The target was myoglobin from Alligator mississippiensis: MELSDQEWKHVLDIWTKVESKLPEHGHEVIIRLLQEHPETQERFEKFKHMKTADEMKSSEKMKQHGNTVFTALGNILKQKGNHAEVLKPLAKSHALEHKIPVKYLEFISEIIVKVIAEKYPADFGADSQAAMRKALELFRNDMASKYKEFGYQG

The starting design was a 69-residue minibinder: QPNPVFDLLFGSEDPEQLARRAIRELEQGTRFPLAYIFQARTLLQGADLSPETRRLAERAIAEAERRMQ

The two are predicted to dock like this:
């Protein structure tokens, strides 16, 4: 799977808009992930104790985590699919967790597209949404292939 | 070896601890410098690191990039 130059342009153009409020958008995506997929909360030791949306909305640690996640995703997207080297050192000890991380990325990918579409409806039309889904799928597939490479041995 | 991208996304360690790990790996001459440079840069850009950790991360990245020349 590869994106065209125009597809990457769509992705990076909308990401520039997202970067204008990166911590806020990252925060909202994490909150919605935990609300829509509560089973993911166990992956966040520092957030396991939170029980209400109000606790999550007021959490500076969750906002910082969202900013870190979105910063990481943006840095991956800017590589335009050339991310193999940063994924290369996948530890064999993560084999038991590979389904959870890949499934988490599937959930967060859906939520990212939804949130961006809500925040930037004029700038994030059908072609841009399709390009973003394709870019996030490329990343997920490359991460999943690293888990299969190590986890399939058993 | 934990994956630096997975640790950024799924790890339980706080950003300061993750940054210090990336610094150690880069200083020790990791076999995977691009991954730990990515982790350290991402944390410099998107996390609230102590001033000392920021300085050490910037130095570790610069040194690692020099070795890759």
């Amino acid at each position: 799977m590869e994106l065209s130059d125009q597809e990457w342009k769509h992705v990076l153009d909308i990401w520039t808009k997202v970067e204008s409020k990166l911590p806020e958008h990252g925060h909202e995506v994490i909150i919605r992930l935990l609300q829509e997929h509560p089973e993911t909360q166990e992956r966040f030791e520092k957030f396991k104790h939170m029980k209400t949306a109000d606790e999550m909305k007021s959490s500076e640690k969750m906002k910082q985590h969202g900013n870190t996640v979105f910063t990481a995703l943006g840095n991956i997207l800017k590589q335009k699919g050339n991310h193999a080297e940063v994924l290369k050192p996948l530890a064999k000890s993560h084999a038991l967790e590979h389904k959870i991380p890949v499934k988490y990325l599937e959930f967060i990918s859906e939520i990212i597209v939804k949130v961006i579409a809500e925040k930037y409806p004029a700038d994030f039309g059908a072609d841009s949404q399709a390009a973003m889904r394709k870019a996030l799928e490329l990343f997920r597939n490359d991460m999943a292939s690293k888990y299969k490479e190590f986890g399939y041995q058993g | 070896q934990p994956n630096p991208v997975f640790d950024l996304l799924f790890g339980s360690e706080d950003p300061e601890q993750l940054a210090r790990r990336a610094i150690r790996e880069l200083e020790q001459g990791t076999r995977f410098p691009l991954a730990y440079i990515f982790q350290a840069r991402t944390l410099l850009q998107g996390a609230d690191l102590s001033p000392e950790t920021r300085r050490l991360a910037e130095r570790a990245i610069a040194e690692a990039e020099r070795r890759m020349q």

The binder's first helix reached into the target's heme-pocket region, among Val69, Leu90, Leu105 and Phe139. Its third helix lay along the target helix running from Asn67 to Ile76. All structures and binding outcomes here were predicted from models of the interface, and none was measured.

## Candidate 1

With N3V, F10D, F38Y and D48S, the design was far less likely to bind, by the model. No reliable pose emerged. Binder Phe10 had rested against target Pro101, Tyr104 and Leu105, so burying a charge there may have been costly, although no replacement was isolated.

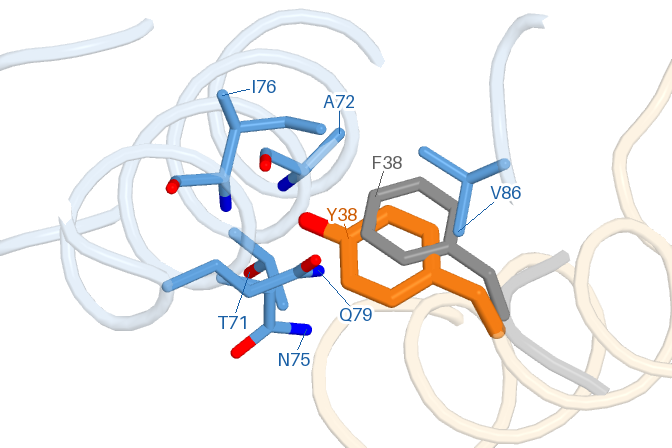
F38Y is overlaid on the earlier pose near target Ala72, Ile76 and Val86, with the old side chain gray, the new orange and target residues blue. Each close-up shows one of several predicted models, with close polar atoms joined by dashes; the text follows the consensus of the predictions, so the two can differ.

## Candidate 2

E13Y and L34K together were expected to hurt greatly. Binder Glu13 had grazed target Lys46, and binder Leu34 had leaned on target Glu85. These modest contacts did not explain why the candidate could not be placed with confidence.

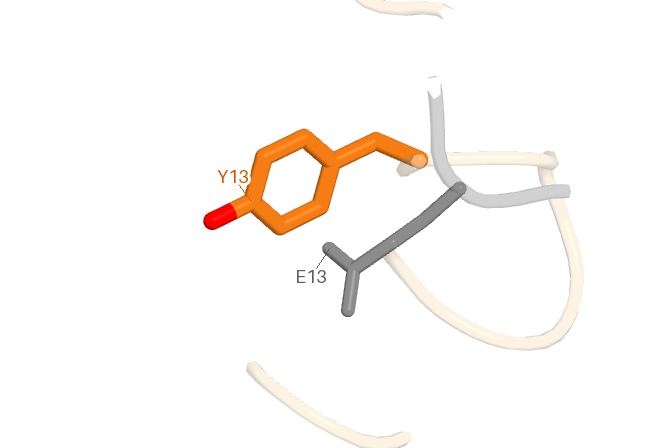
E13Y is overlaid on the earlier pose, with no target residue close enough to draw.

## Candidate 3

F10I, D14K, F32W and G46H made a much poorer predicted binder, with no dependable pose. The backbone of binder Gly46 had hydrogen-bonded to target Asn67 and Thr68, perhaps leaving little room for histidine. Losing the binder's Phe10 ring could also have mattered.

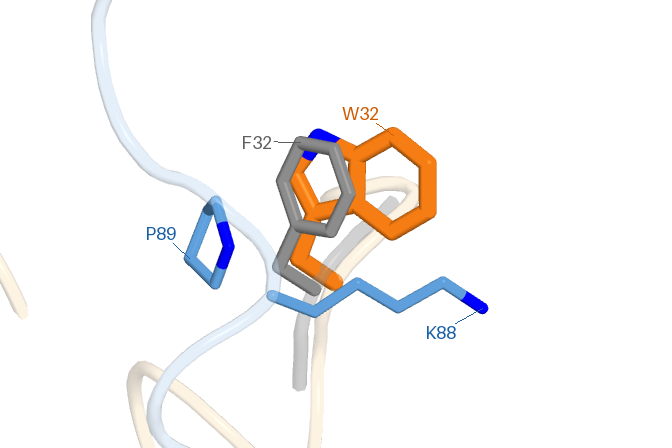
F32W is overlaid on the earlier pose beside target Lys88 and Pro89.

## Candidate 4

Combining Q1F, P2D, S12H and G46H was expected to give a far weaker binder. Its placement was uncertain. The first three positions had only brushed the target, so suspicion again fell on histidine at the closely fitted binder position 46, without proof.

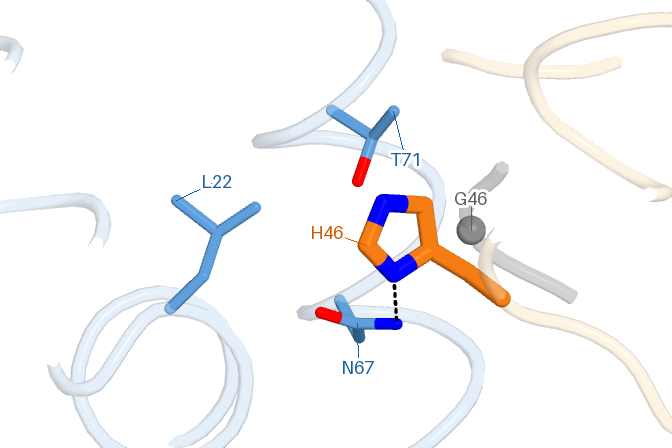
G46H is shown with target Leu22, Asn67 and Thr71.

## Candidate 5

P2A, L9M, L34K and T42V made a better predicted binder. Binder Met9 kept leucine's contacts with target Val69 and Phe139 and added a backbone hydrogen bond to target His65, perhaps because a flexible side chain let the helix settle differently. Binder Val42 stayed against target Thr71 and Ala72 but lost threonine's hydrogen bond to Asn75. Binder Lys34 put a positive charge beside target Glu85, while binder Ala2 remained peripheral.

No single replacement could take the credit, and all four entered the working design.

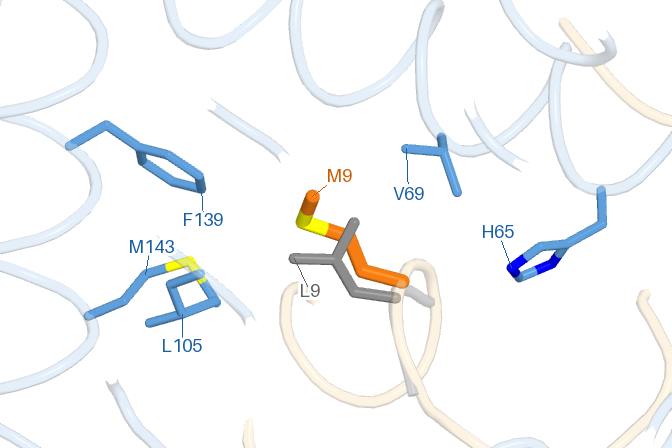
L9M is shown among target His65, Val69 and Phe139.

## Candidate 6

D48Y left predicted binding about the same. Tyrosine, like aspartate, only skimmed target Gln64, suggesting that this binder loop position offered a ring little to cover. The working design kept Asp48.

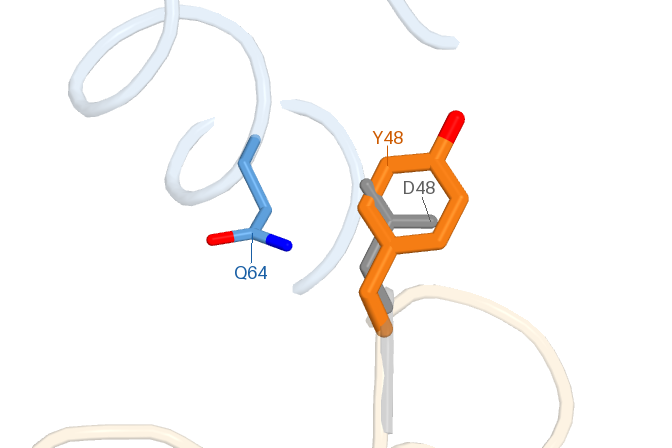
D48Y is shown beside target Gln64.

## Candidate 7

The pair A2P and F6L was expected to hurt. Binder Pro2 now met target His94, and binder Leu6 kept phenylalanine's contacts with target Met143 and Tyr147 while adding Ile100. The contacts did not explain the decline, though leucine may have filled the space less well than a flat ring.

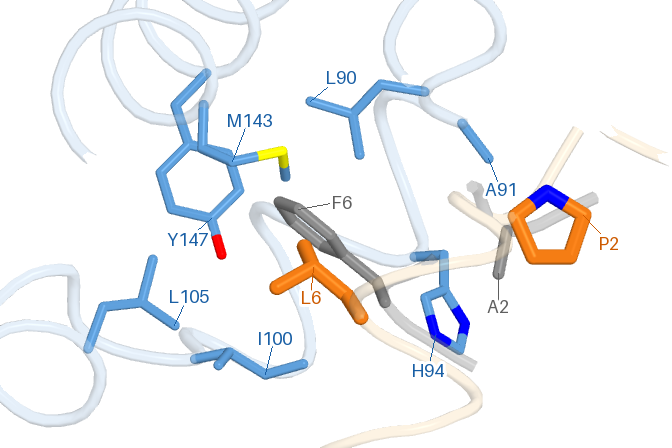
F6L and A2P are shown with target His94, Ile100, Met143 and Tyr147.

## Candidate 8

With D7E and G46A, the design was more likely to bind, by the model. Binder Ala46 nestled against target Asn67, Thr68 and Thr71, and its backbone hydrogen bonds moved from Asn67 and Thr68 to Gln64 and Asn67. Binder Leu8 also gained contact with target Thr68.

Binder position 7 had no lasting partner before or after, so alanine, which favors helices and can fill a shallow gap, was the likelier contributor. Both replacements were carried forward.

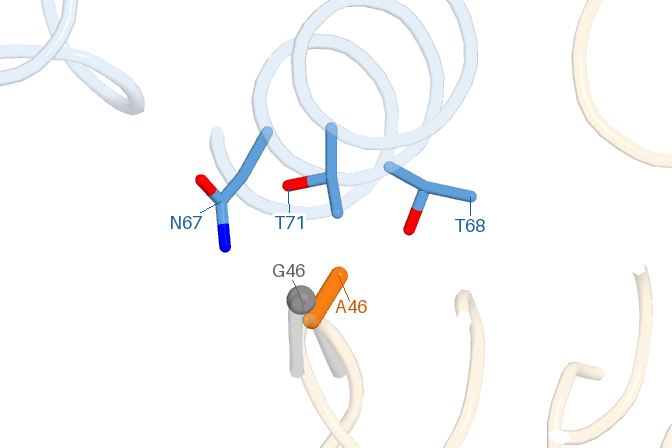
G46A is shown against target Asn67, Thr68 and Thr71.

## Candidate 9

F6L alone produced a much poorer predicted binder. In the working design, Phe6 had touched target Ile100 and Met143, and with leucine no convincing pose remained. Hydrophobic character alone was apparently insufficient, pointing to the ring's size or shape.

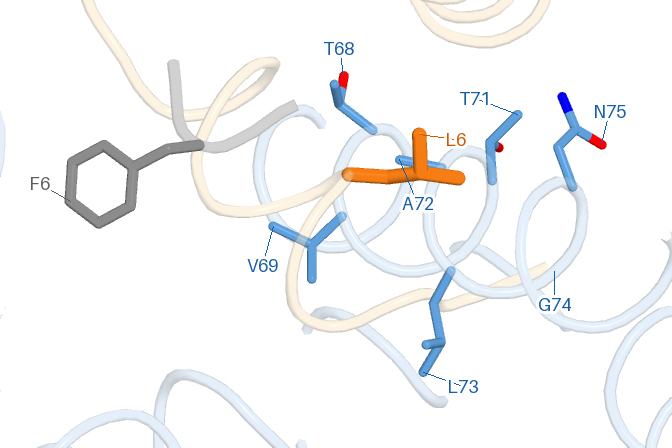
F6L is overlaid on the earlier pose, with target Thr68, Val69 and Ala72 among the residues drawn.

## Candidate 10

L8V, F32L, Y36F and F38M were expected to weaken binding sharply, and the model settled on no clear arrangement. Binder Phe38 had covered target Ala72, Asn75, Ile76 and Val86, a mostly nonpolar patch suited to a broad ring. Methionine may have covered it poorly, but binder positions 8 and 32 had also made contacts.

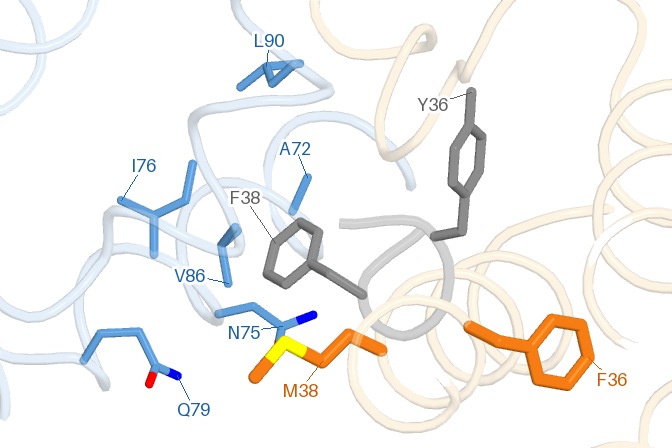
F38M and Y36F are shown with target Ala72, Asn75, Ile76 and Val86.

## Candidate 11

The reversion V42T made the design far less likely to bind, by the model, and left no trustworthy pose. Threonine swaps one of valine's methyl groups for a hydroxyl, which may have suited the contact with target Thr71 and Ala72 less well. The starting design had docked with threonine, so the size of the penalty seemed to depend on the surrounding sequence.

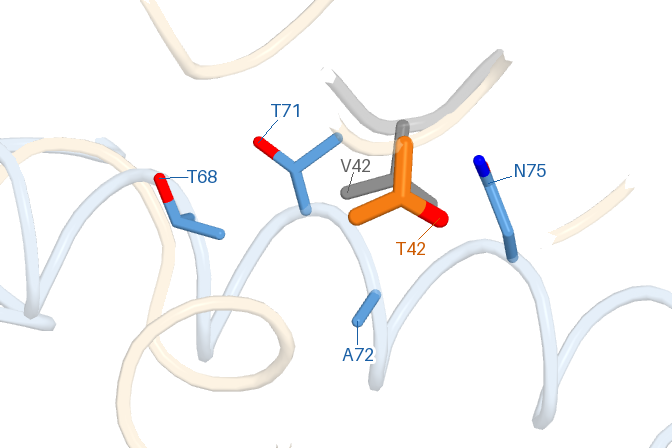
V42T is overlaid on the earlier pose near target Thr71, Ala72 and Asn75.

## Candidate 12

F6E with Q45M gave a poorer predicted binder. Binder Glu6 retained contact with target Ile100 and Met143 and hydrogen-bonded to Tyr147, while binder Asn3 reached target Met143. Binder Met45 stayed on target Thr71 but lost glutamine's hydrogen bond to Asn75. That loss, or a charge in nonpolar surroundings, may have outweighed the gains.

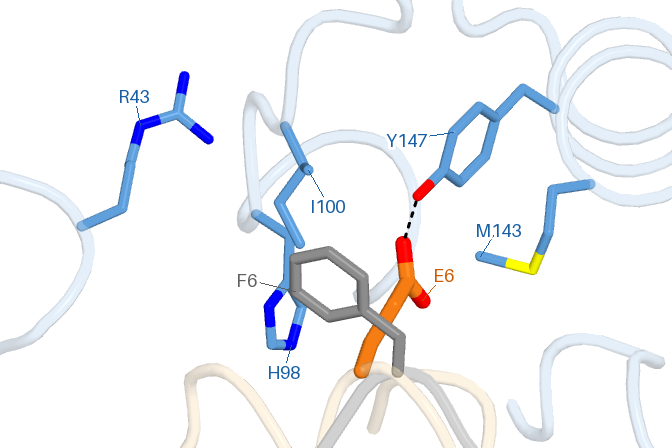
F6E is shown with target Ile100, Met143 and Tyr147.

## Candidate 13

F6W, F32E, A35T and F38K were expected to hurt severely. The candidate had no well-defined position on the target. Lysine put a charge where binder Phe38 had met target Ile76 and Val86, and tryptophan may have crowded binder position 6, but their effects could not be separated.

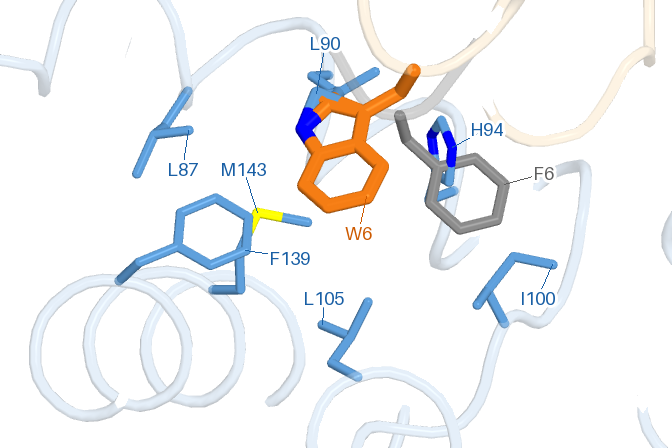
F6W is shown among target Leu90, His94, Ile100 and Met143.

## Candidate 14

The candidate carrying G11A and A46L was expected to be a much weaker binder. Binder Ala11, like glycine, only grazed target Lys46 and His65. Binder Leu46 still touched target Thr68 and Thr71 but lost the backbone hydrogen bonds to Gln64 and Asn67, as though its bulk held the helix away.

Binder Phe32 also left target Lys88. New contacts from binder Pro15, Val42 and Asp48 evidently did not compensate.

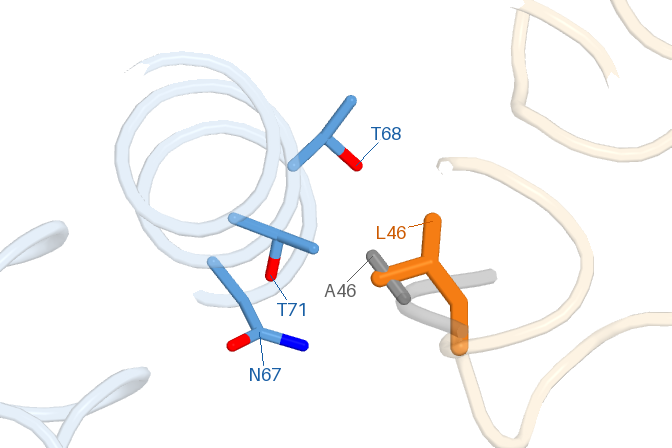
A46L is shown against target Asn67, Thr68 and Thr71.

## Candidate 15

P4A and A46M yielded a far poorer predicted binder. Binder position 4 had no stable contact either way. Binder Met46 touched target Asn67 and Thr68 but lost Thr71 and the backbone hydrogen bonds, reinforcing the inference that this spot needed a small residue.

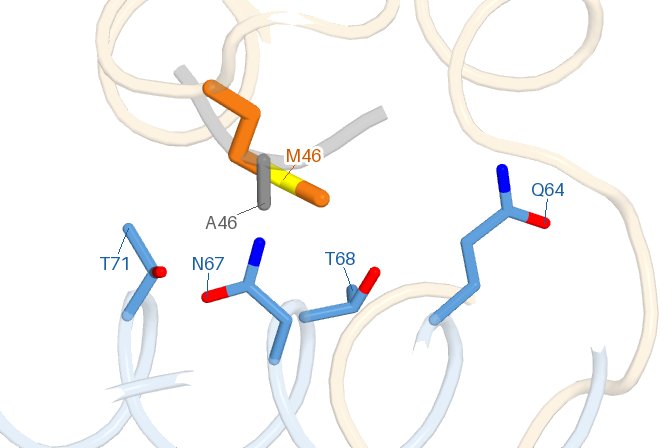
A46M is shown with target Gln64, Asn67, Thr68 and Thr71.

## Candidate 16

F32H was expected to help. Binder Phe32 had lain against target Lys88, whereas histidine met target Glu85, plausibly a good neighbor for a polar ring.

The pose also shifted. Binder Phe6 gained target Ser93 and His94, and binder Asn3 gained target Pro89 while losing its hydrogen bond to the Leu87 backbone. Binder Val5 withdrew from target Leu87 and Phe139. The predicted benefit may therefore have come partly from reseating the first helix. His32 joined the working design.

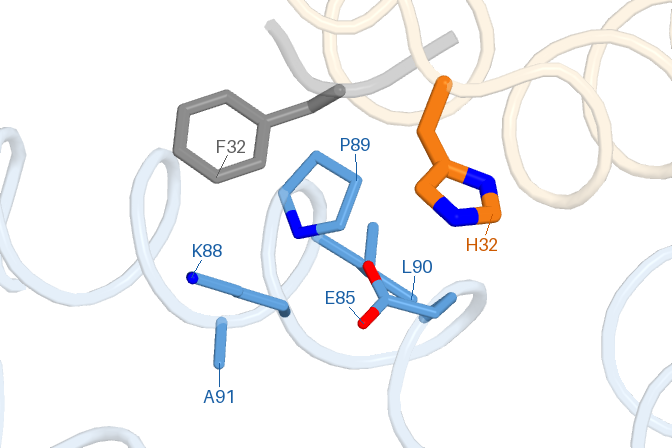
F32H is shown with target Glu85, Lys88 and Pro89.

## Candidate 17

V5I, M9Y, F10W and Q45S left the design much less likely to bind, by the model, with no secure pose. Binder Met9 had fitted against target His65, Thr68 and Val69, and binder Phe10 among target Phe44, His65, His94, Lys99 and Ile100. Bulkier residues may have overfilled this pocket, while serine at binder position 45 was perhaps too short to reach target Asn75.

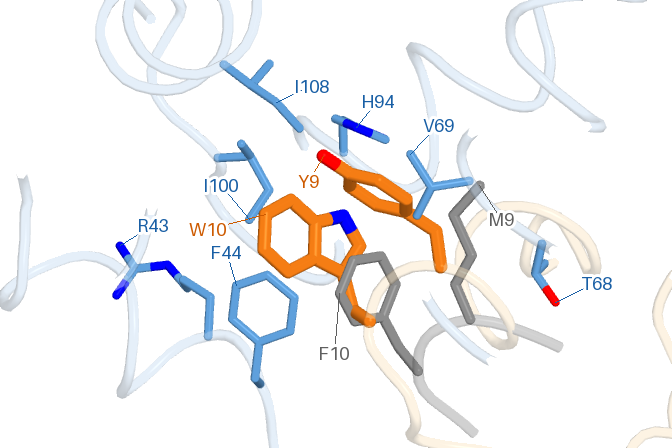
F10W and M9Y are shown among target Phe44, Val69, His94 and Ile100.

## Candidate 18

N3M, M9Y, V42T and Q45Y were expected to give a far weaker binder. No credible complex was found. V42T had already been damaging alone in the model, and the tyrosines may also have disturbed the fit at target His65 and Asn75.

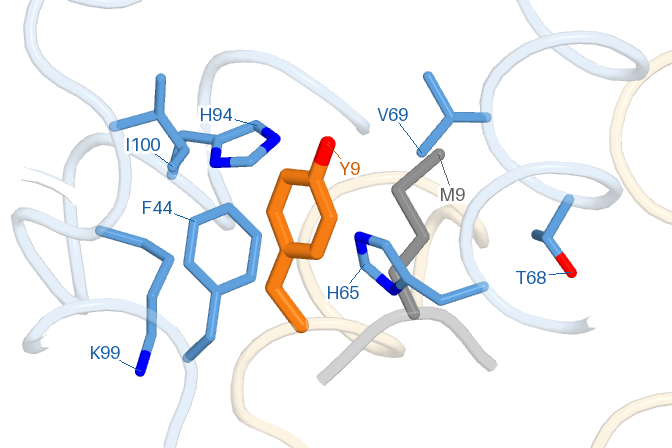
M9Y is overlaid on the earlier pose near target His65, Thr68 and Val69.

## The resulting design

Candidate 16 was the best overall and a far better predicted binder than the start. It carried P2A, D7E, L9M, F32H, L34K, T42V and G46A: QANPVFELMFGSEDPEQLARRAIRELEQGTRHPKAYIFQARVLLQAADLSPETRRLAERAIAEAERRMQ

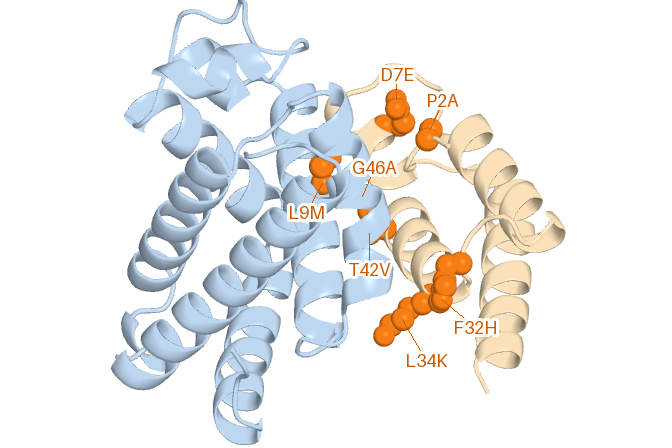
The whole complex is shown with the target pale blue, the binder pale orange and side chains that differ from the start as orange spheres.

On the binder's first helix, the predictions favored phenylalanine at position 6, against target Ser93, His94, Glu97 and Lys99, and at position 10, near target Phe44, His65 and Ile100. Flexible Met9 accompanied them, against target His65 and Val69.

On the binder's third helix, they favored aromatic Phe38 over target Ile76 and Val86, nonpolar Val42 against target Thr71 and Ala72, Gln45 hydrogen-bonded to target Asn75, and small Ala46 against target Thr68 and Thr71. Binder His32 and Lys34 supplied polar partners for target Glu85. Single replacements supported Phe6, His32 and Val42 directly, while the other preferences were inferred from combinations.

The predictions argued against bulk at binder position 46, a hydroxyl at 42 and leucine at 6. More tentatively, they disfavored larger rings at binder positions 9 and 10, and charges in place of the phenylalanines at 6, 10 and 38.